# Side-chain recognition between a helical minibinder and a DUF1917 protein

The target was a DUF1917 domain-containing protein from the Parcubacteria group, possibly a single domain of it.

Target sequence: MDNDYWTHAQRKKGKYPEHTSHGGKWLVFVGSHNLSRIWNKIKIAVEKGKLGSLAKTSRAEHQSSSNGVICVYTYDWKDRQDVQRIREELRKLGIIRKISYKTDEDTERGIYRANSSEKISKYYE

Starting binder, 90 residues: GMEELREELQRLVAEAQELNARVIAAAGVLPEDRLDAGRLEGFELAIDFVEDEEVLAQIGREFLAFLAEFRKRQEPRLRRAERRLRAARQ

The two are predicted to dock like this:
Amino acid sequence: MDNDYWTHAQRKKGKYPEHTSHGGKWLVFVGSHNLSRIWNKIKIAVEKGKLGSLAKTSRAEHQSSSNGVICVYTYDWKDRQDVQRIREELRKLGIIRKISYKTDEDTERGIYRANSSEKISKYYE
Amino acid sequence: GMEELREELQRLVAEAQELNARVIAAAGVLPEDRLDAGRLEGFELAIDFVEDEEVLAQIGREFLAFLAEFRKRQEPRLRRAERRLRAARQ
Repeated sequence: MDNDYWTHAQRKKGKYPEHTSHGGKWLVFVGSHNLSRIWNKIKIAVEKGKLGSLAKTSRAEHQSSSNGVICVYTYDWKDRQDVQRIREELRKLGIIRKISYKTDEDTERGIYRANSSEKISKYYE
Repeated sequence: GMEELREELQRLVAEAQELNARVIAAAGVLPEDRLDAGRLEGFELAIDFVEDEEVLAQIGREFLAFLAEFRKRQEPRLRRAERRLRAARQ
């Protein structure tokens, strides 16, 4: 049995810049009933080169009964045009509600959500 | 309230992540430890960003059940590893 919690989608078409120390991800929360359907749309978009080079979600056998998360990576948050382009591609897939963007730096530091005043996410769009 | 629940769950996730890291440092990494790390990341993200109180409560119940089993597996492993390290210093 594979012990990896995450399944990944990887870009198969075109070039995308290499991930830097300033990488990050858009966080797409989906109710468990819709997770497979939304994940498939995101997976296809990654593979066709419409997003970045990588996305991940929990494997089906590890998913909670209520919710799942899909992480859609971007290579460098300083490239705001790319971060925003990818956000807009996600809107085209039907992800219209505001979603959070979290940097790798925040994840690496183990930053806790203190409350909204410290802004655990870099963007909420 | 909801934010008090979120803060308590966040604290517990951080403690579990620390335990996992301590076990790996003391006893070495196993494939199950990577699975646990991934699952803890999943809980962390959900607890940090879910907005619906009922959904947070459900996620919290799922996490607390996992946490109980996680501690049952990993706390004895950590204690054994720490005893071994102390003995090796002699």

The site lay across target strands bearing Trp6, Leu27, Phe29, Lys56, Val69 and Lys102, bordered by loops containing Tyr5, His62 and Ser64 to Asn67. The binder faced it mainly with its second helix. All structures and binding outcomes described here came from computer prediction, not from measurement. Each design carried replacements in the binder and was compared with the current lead, initially the starting sequence.

## 1. Positions 46 and 55

Changing alanine 46 to lysine and valine 55 to threonine was predicted to strengthen binding, and both replacements were kept. Ala46 had only grazed the target's Phe29, whereas lysine lay against that ring and hydrogen-bonded to the backbone of target Asn67. Position 55 stayed marginal. Lysine's long hydrocarbon stem and polar tip probably suited this boundary between ring and loop, although it was not tested alone.

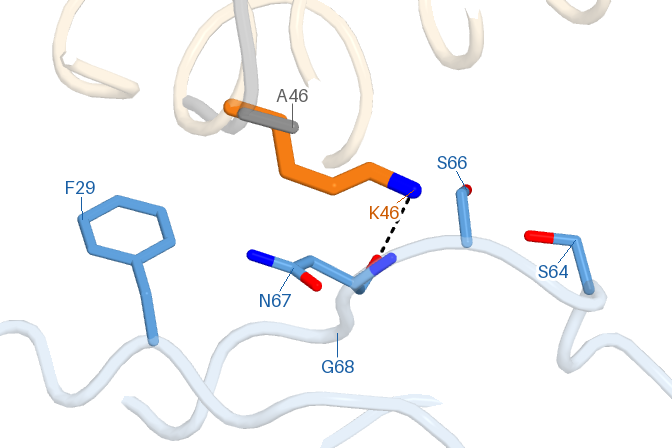
Alanine 46 to lysine, with the old side chain gray, the new one orange, and target residues including Phe29 and Asn67 blue. Each close-up shows one of several predicted models, with close polar atoms joined by dashes; the text follows the consensus of the predictions, so the two can differ.

## 2. Positions 35, 51 and 62

With leucine 35 to phenylalanine, glutamate 51 to serine and glutamate 62 to phenylalanine, the design ranked lower. Phe35 added contact with the target's Asn3, but Ser51 lost the hydrogen bond to target Tyr124, and Phe62 could not replace those to target Ser64 and Ser66. Bonds from the binder's Arg39 and Glu41 also disappeared. The polar losses plausibly outweighed the added surface.

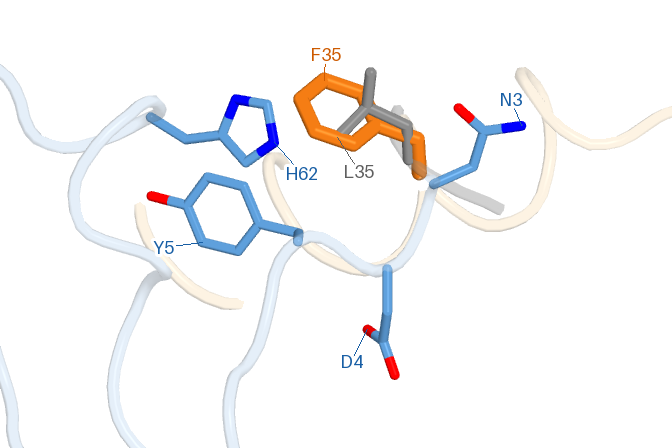
Leucine 35 to phenylalanine beside target Asn3, Tyr5 and His62.

## 3. Positions 34, 51 and 58

Arginine 34 to serine, glutamate 51 to tryptophan and glutamine 58 to aspartate together weakened predicted binding. Position 34 remained peripheral. Trp51 gave up the bond to the target's Tyr124 and merely brushed Ser117 and Lys119, while the shorter Asp58 no longer reached target Ser66. A new hydrogen bond from binder Lys46 to target Ser64 apparently did not compensate.

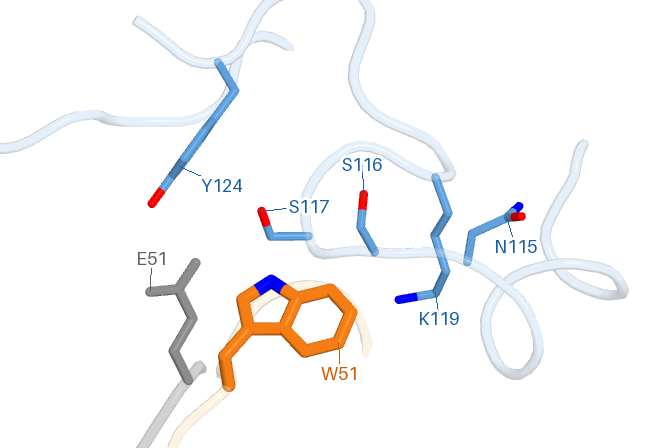
Glutamate 51 to tryptophan near target Ser117, Lys119 and Tyr124.

## 4. Positions 44 and 45

The design combining glutamate 44 to arginine with leucine 45 to arginine ranked far lower, and the complex could not be modelled reliably. Glu44 had made no steady contact, but Leu45 had rested on the target's Leu27. Forcing a charge onto that hydrophobic patch, near target Lys102, was a likely cause, though the added positive charge at 44 may have contributed.

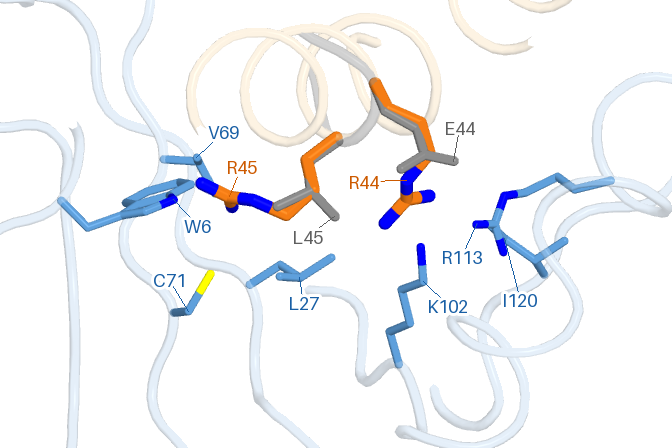
Leucine 45 to arginine and glutamate 44 to arginine, laid onto the earlier design's pose near target Leu27, Lys102 and Arg113.

## 5. Positions 35, 39 and 51

Leucine 35 to tyrosine, arginine 39 to methionine and glutamate 51 to lysine left the ranking about level, so the lead stood. Tyr35 and Met39 both touched the target's Tyr5 but let go of His62. Lys51 formed a salt bridge with target Glu118 while approaching the like charge of Arg113. The binder shifted position, and gains and losses seemed to cancel.

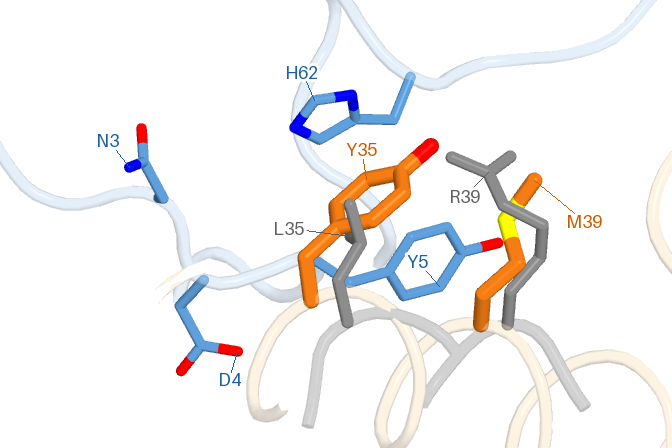
Leucine 35 to tyrosine and arginine 39 to methionine beside target Asn3, Tyr5 and His62.

## 6. Positions 41, 44 and 49

Predicted binding weakened with glutamate 41 to methionine, glutamate 44 to aspartate and phenylalanine 49 to methionine. Met41 still lay against the target's Trp6, but lost the hydrogen bond to it and the salt bridge to Lys56. Met49 kept target Leu27 and Phe29 and gained Val69, yet left Ser100, Lys102, Ile120 and Ser121. Asp44 hardly engaged the target. Either of the larger losses could have been responsible.

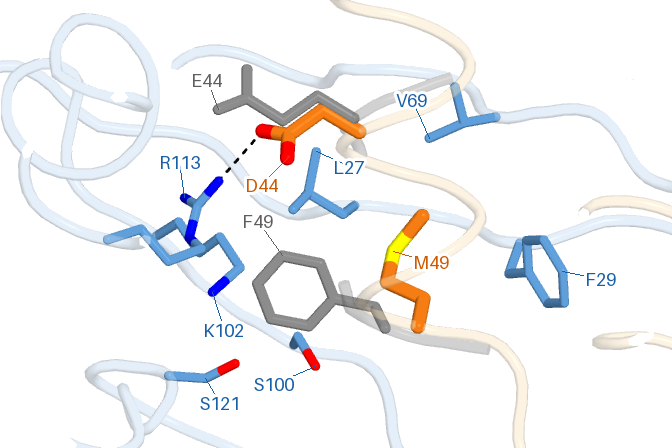
Phenylalanine 49 to methionine and glutamate 44 to aspartate near target Leu27, Phe29, Lys102 and Arg113.

## 7. Position 41

On its own, glutamate 41 to tyrosine ranked lower. The ring kept contact with the target's Trp6 and found a hydrogen bond to Lys25, but the hydrogen bond to Trp6 and the salt bridge to Lys56 were gone. This spot appeared to prefer a carboxylate, which could accept a bond from the indole while pairing with the lysine's charge.

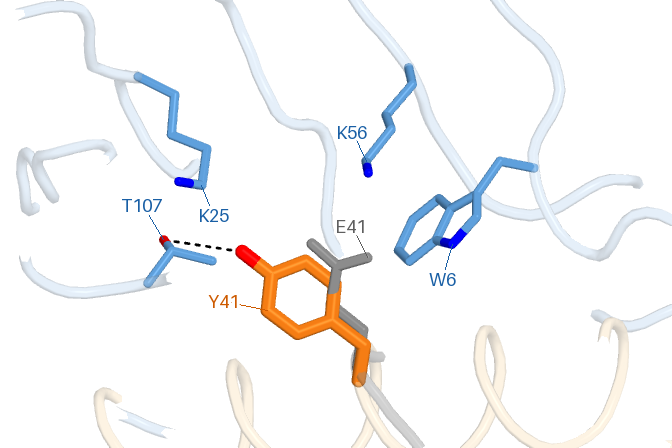
Glutamate 41 to tyrosine among target Trp6, Lys25 and Lys56.

## 8. Position 42

Glycine 42 to alanine was predicted to strengthen binding, and this design became the current lead. Glycine had scarcely reached the target's Trp6; the added methyl group nestled against both Tyr5 and Trp6. The binder's Leu45 also gained contact with target Val69 and Lys102. Alanine probably filled a small gap, and its greater helix propensity may have helped.

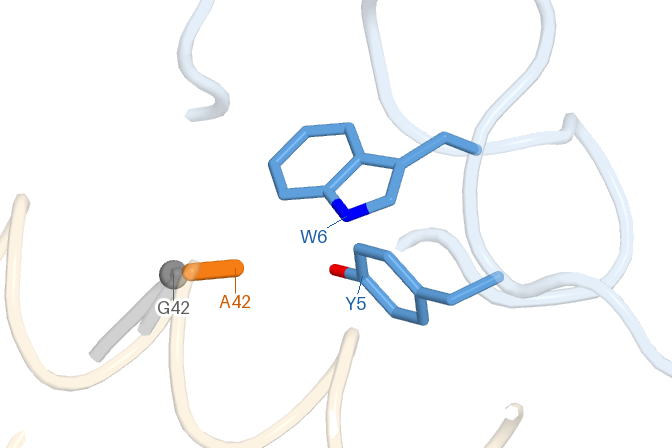
Glycine 42 to alanine beside target Tyr5 and Trp6.

## 9. Positions 45 and 62

Pairing leucine 45 to phenylalanine with glutamate 62 to glutamine greatly weakened predicted binding. Phe45 retained leucine's partners and additionally reached the target's Cys71. Gln62 kept a hydrogen bond to target Ser66 but lost those to Ser64, Ser65 and the Ser66 backbone. Crowding by the ring and a poorer acceptor at the loop were both possible causes.

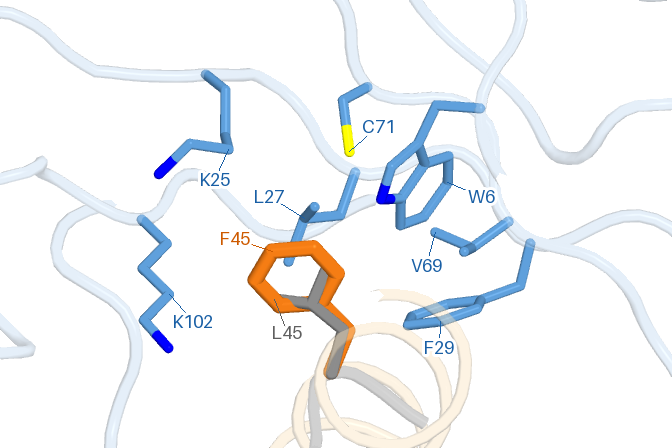
Leucine 45 to phenylalanine among target Leu27, Val69, Cys71 and Lys102.

## 10. Position 62

The single replacement glutamate 62 to alanine ranked lower. All of this residue's hydrogen bonds to the target's Ser64, Ser65 and Ser66 vanished, and binder Leu45 slipped off target Lys102. The result suggested that the carboxylate was a useful anchor, gathering hydroxyl and backbone donors from the loop.

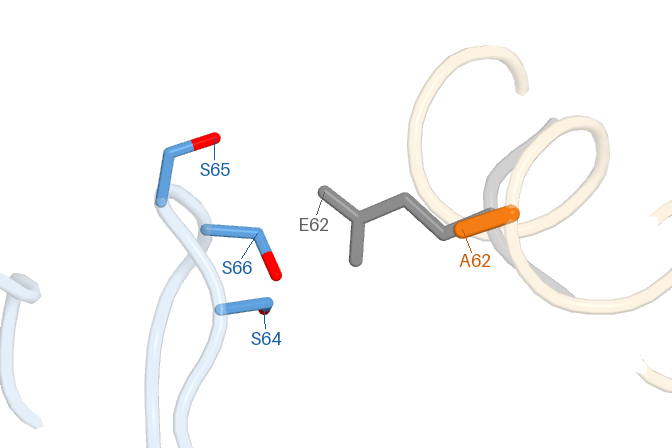
Glutamate 62 to alanine facing target Ser64, Ser65 and Ser66.

## 11. Position 38

Changing glycine 38 to leucine dropped the design far down the ranking and left no trustworthy model of the complex. Glycine had been in faint contact with the target's Tyr5 and Trp6. The helix probably passed too close to these rings to admit a bulky side chain, so sparse contact had not meant spare room.

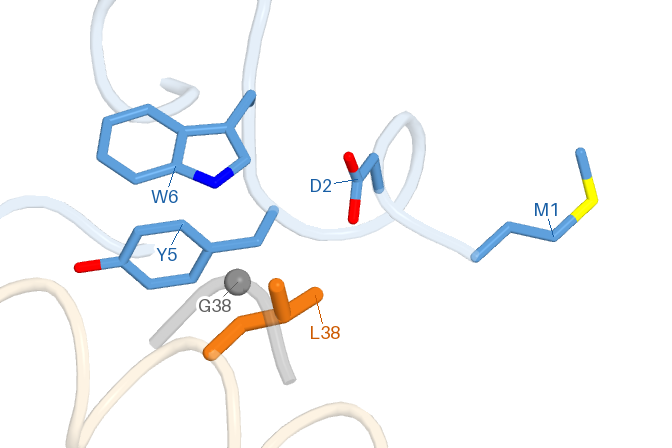
Glycine 38 to leucine next to target Tyr5 and Trp6.

## 12. Positions 39, 41 and 51

Arginine 39 to lysine, glutamate 41 to aspartate and glutamate 51 to methionine were together predicted to weaken binding. Lys39 preserved contact with the target's Tyr5, and Met51 leaned on Tyr124 instead of hydrogen-bonding to it. Asp41 lost its bonds to target Trp6 and Lys56 despite keeping the charge. Glutamate's reach therefore seemed to matter, although the replacement was not isolated.

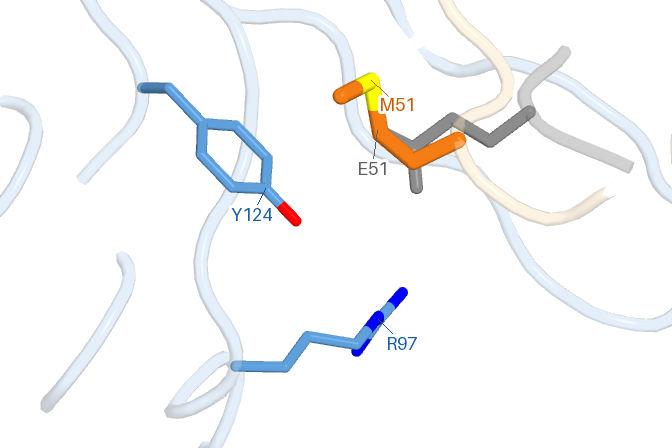
Glutamate 51 to methionine near target Arg97 and Tyr124.

## 13. Position 35

Leucine 35 to threonine made no appreciable difference to predicted binding and was not adopted. Threonine left the target's Tyr5, stayed against His62 and hydrogen-bonded to the backbone of Asn3. Polar contact apparently substituted for hydrophobic contact at this edge of the site.

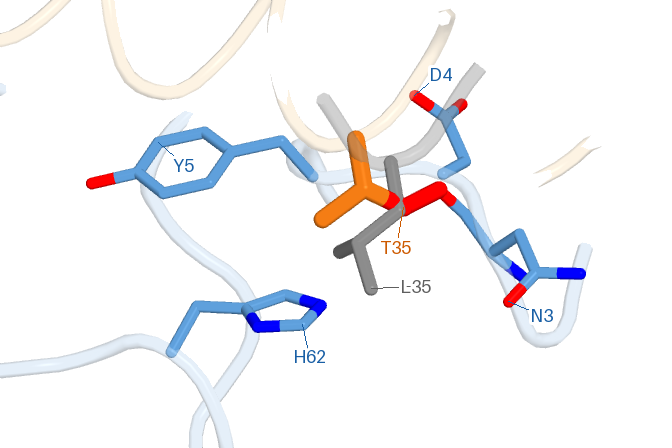
Leucine 35 to threonine beside target Asn3, Tyr5 and His62.

## 14. Positions 35, 39 and 49

A lower ranking followed leucine 35 to methionine, arginine 39 to valine and phenylalanine 49 to glutamine. Met35 extended to the target's Asn3 and Asp4, and Val39 still met Tyr5. Gln49 kept target Leu27 and Phe29 and hydrogen-bonded to Ser100, but withdrew from Lys102, Ile120 and Ser121. Exchanging a broad ring for an amide in this partly hydrophobic pocket was the likeliest cost.

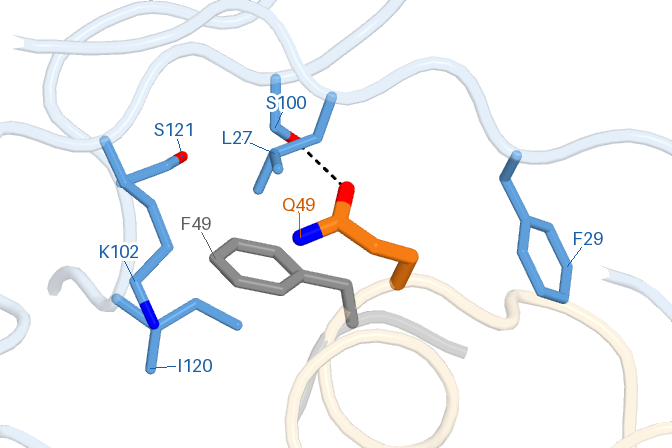
Phenylalanine 49 to glutamine among target Leu27, Phe29, Ser100 and Ile120.

## 15. Positions 39, 49 and 62

The combination of arginine 39 to glutamine, phenylalanine 49 to tryptophan and glutamate 62 to alanine ranked far lower. Gln39 remained on the target's Tyr5. Trp49 kept phenylalanine's partners and added target Lys119, but the binder moved, and Ala62 again lost the serine loop. The fall exceeded that for Ala62 alone, suggesting a further penalty, perhaps from the oversized indole.

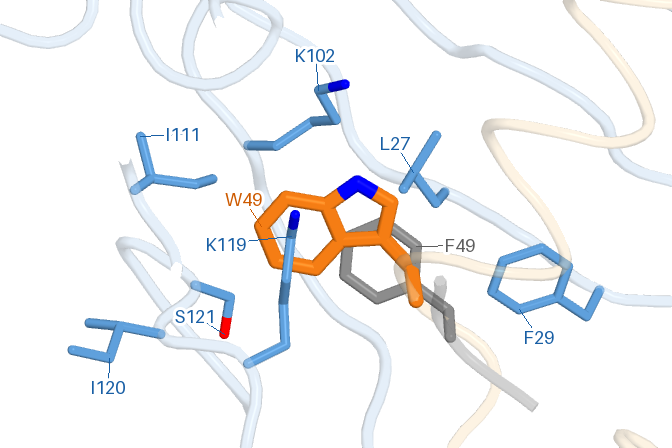
Phenylalanine 49 to tryptophan among target Leu27, Phe29, Lys119 and Ile120.

## 16. Positions 45 and 48

Leucine 45 to phenylalanine with aspartate 48 to glycine was predicted to weaken binding sharply. The binder settled differently, and Phe45 met the target's Trp6 and Cys71 in place of Leu27, Val69 and Lys102. Position 48 had little contact before or after, though glycine may have loosened the helix. Both designs containing Phe45 had fared badly, which implicated the ring without isolating it.

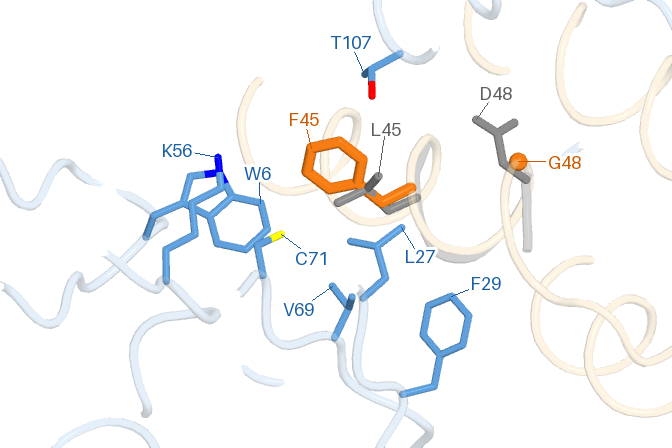
Leucine 45 to phenylalanine and aspartate 48 to glycine near target Trp6, Leu27, Val69 and Cys71.

## 17. Position 35

With leucine 35 to glutamate, the ranking was essentially unchanged, and the lead was retained. Like threonine, glutamate gave up the target's Tyr5, kept His62 and formed a backbone hydrogen bond with Asn3. That even a charge was tolerated suggested a fairly exposed position.

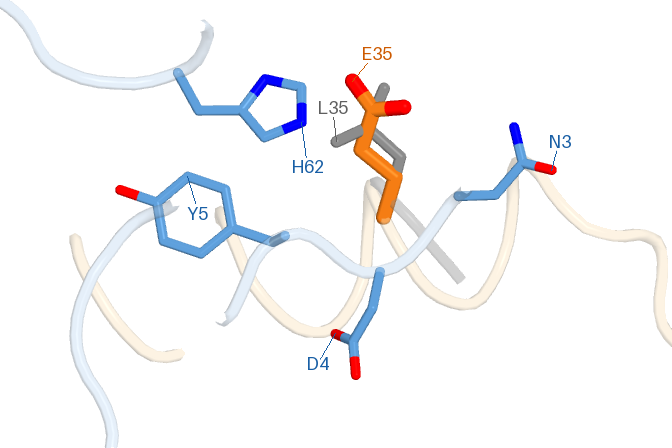
Leucine 35 to glutamate beside target Asn3, Tyr5 and His62.

## 18. Positions 7, 39 and 42

Glutamate 7 to asparagine, arginine 39 to leucine and alanine 42 to isoleucine ranked far lower, with no dependable placement of the binder. Glu7 had been peripheral, and several other side chains at 39 had kept contact with the target's Tyr5. Suspicion thus fell on the branched Ile42, which probably overfilled the space beside target Tyr5 and Trp6.

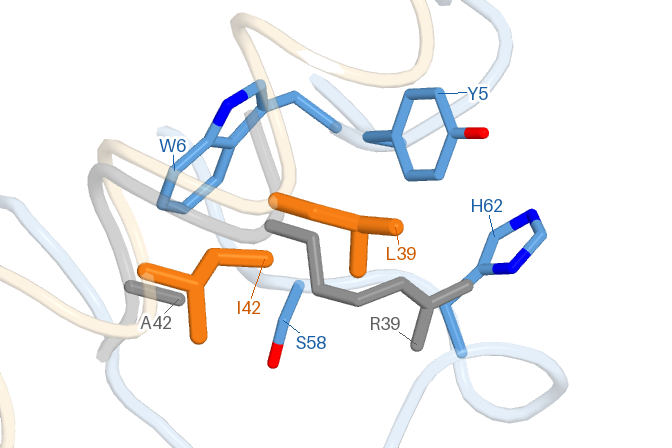
Alanine 42 to isoleucine and arginine 39 to leucine near target Tyr5, Trp6 and His62.

## 19. Positions 2, 32 and 50

Methionine 2 to arginine, glutamate 32 to arginine and valine 50 to isoleucine strengthened predicted binding, and all were kept. Neither arginine touched the target steadily. Ile50 reached the target's Phe29, which valine had not, and binder Lys46 gained contact with target Gly68. Fuller coverage of Phe29 offered a plausible explanation, but indirect effects of the arginines could not be excluded.

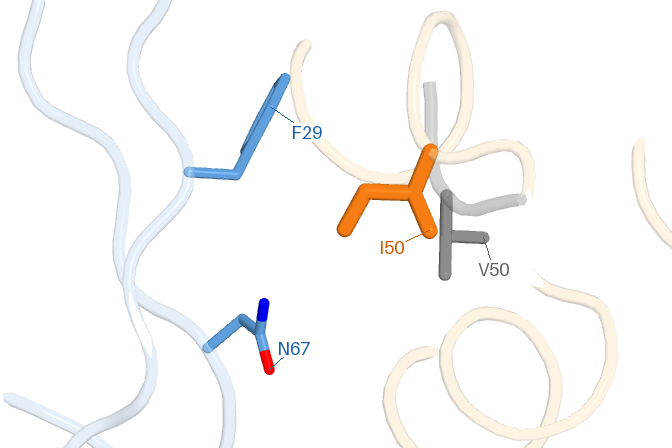
Valine 50 to isoleucine beside target Phe29 and Asn67.

## What the predictions favored

Design 19 was the best overall, ranking far higher than the start with a confidently modelled interface. It carried Arg2, Arg32, Ala42, Lys46, Ile50 and Thr55.

Final binder: GREELREELQRLVAEAQELNARVIAAAGVLPRDRLDAGRLEAFELKIDFIEDEETLAQIGREFLAFLAEFRKRQEPRLRRAERRLRAARQ

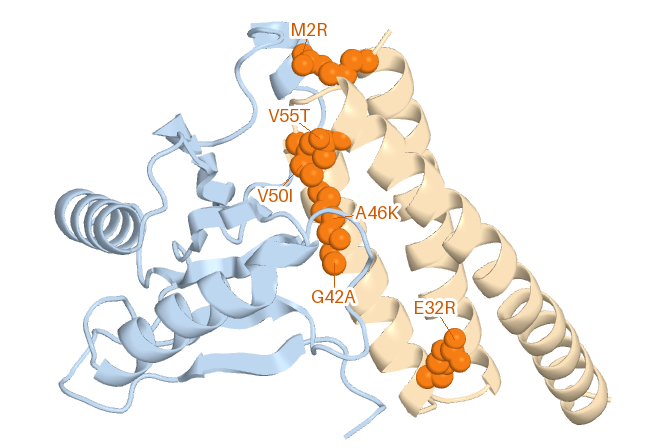
The final complex, with the target pale blue, the binder pale orange and side chains that differ from the start as orange spheres.

The predictions favored a closely fitted hydrophobic center: binder Leu45 against target Leu27, Val69 and Lys102, and binder Phe49 spanning the pocket from Phe29 to Ile120. The binder's Lys46 and Ile50 added cover around target Phe29, though each arrived with other replacements. Beside target Tyr5 and Trp6, small binder residues were preferred, glycine at 38 and alanine at 42.

Binder glutamates supplied the polar anchors, Glu41 for target Trp6 and Lys56, and Glu62 for the serine loop. Position 35 accepted hydrophobic, polar or acidic side chains, and varied residues at 39 maintained contact with target Tyr5.

The predictions argued against bulk at 38 and against removing either anchoring carboxylate. Less directly, from combined replacements, they disfavored a large residue at 42, a shorter acid at 41, a positive charge or ring at 45, and exchanging Phe49 for a flexible, polar or larger side chain.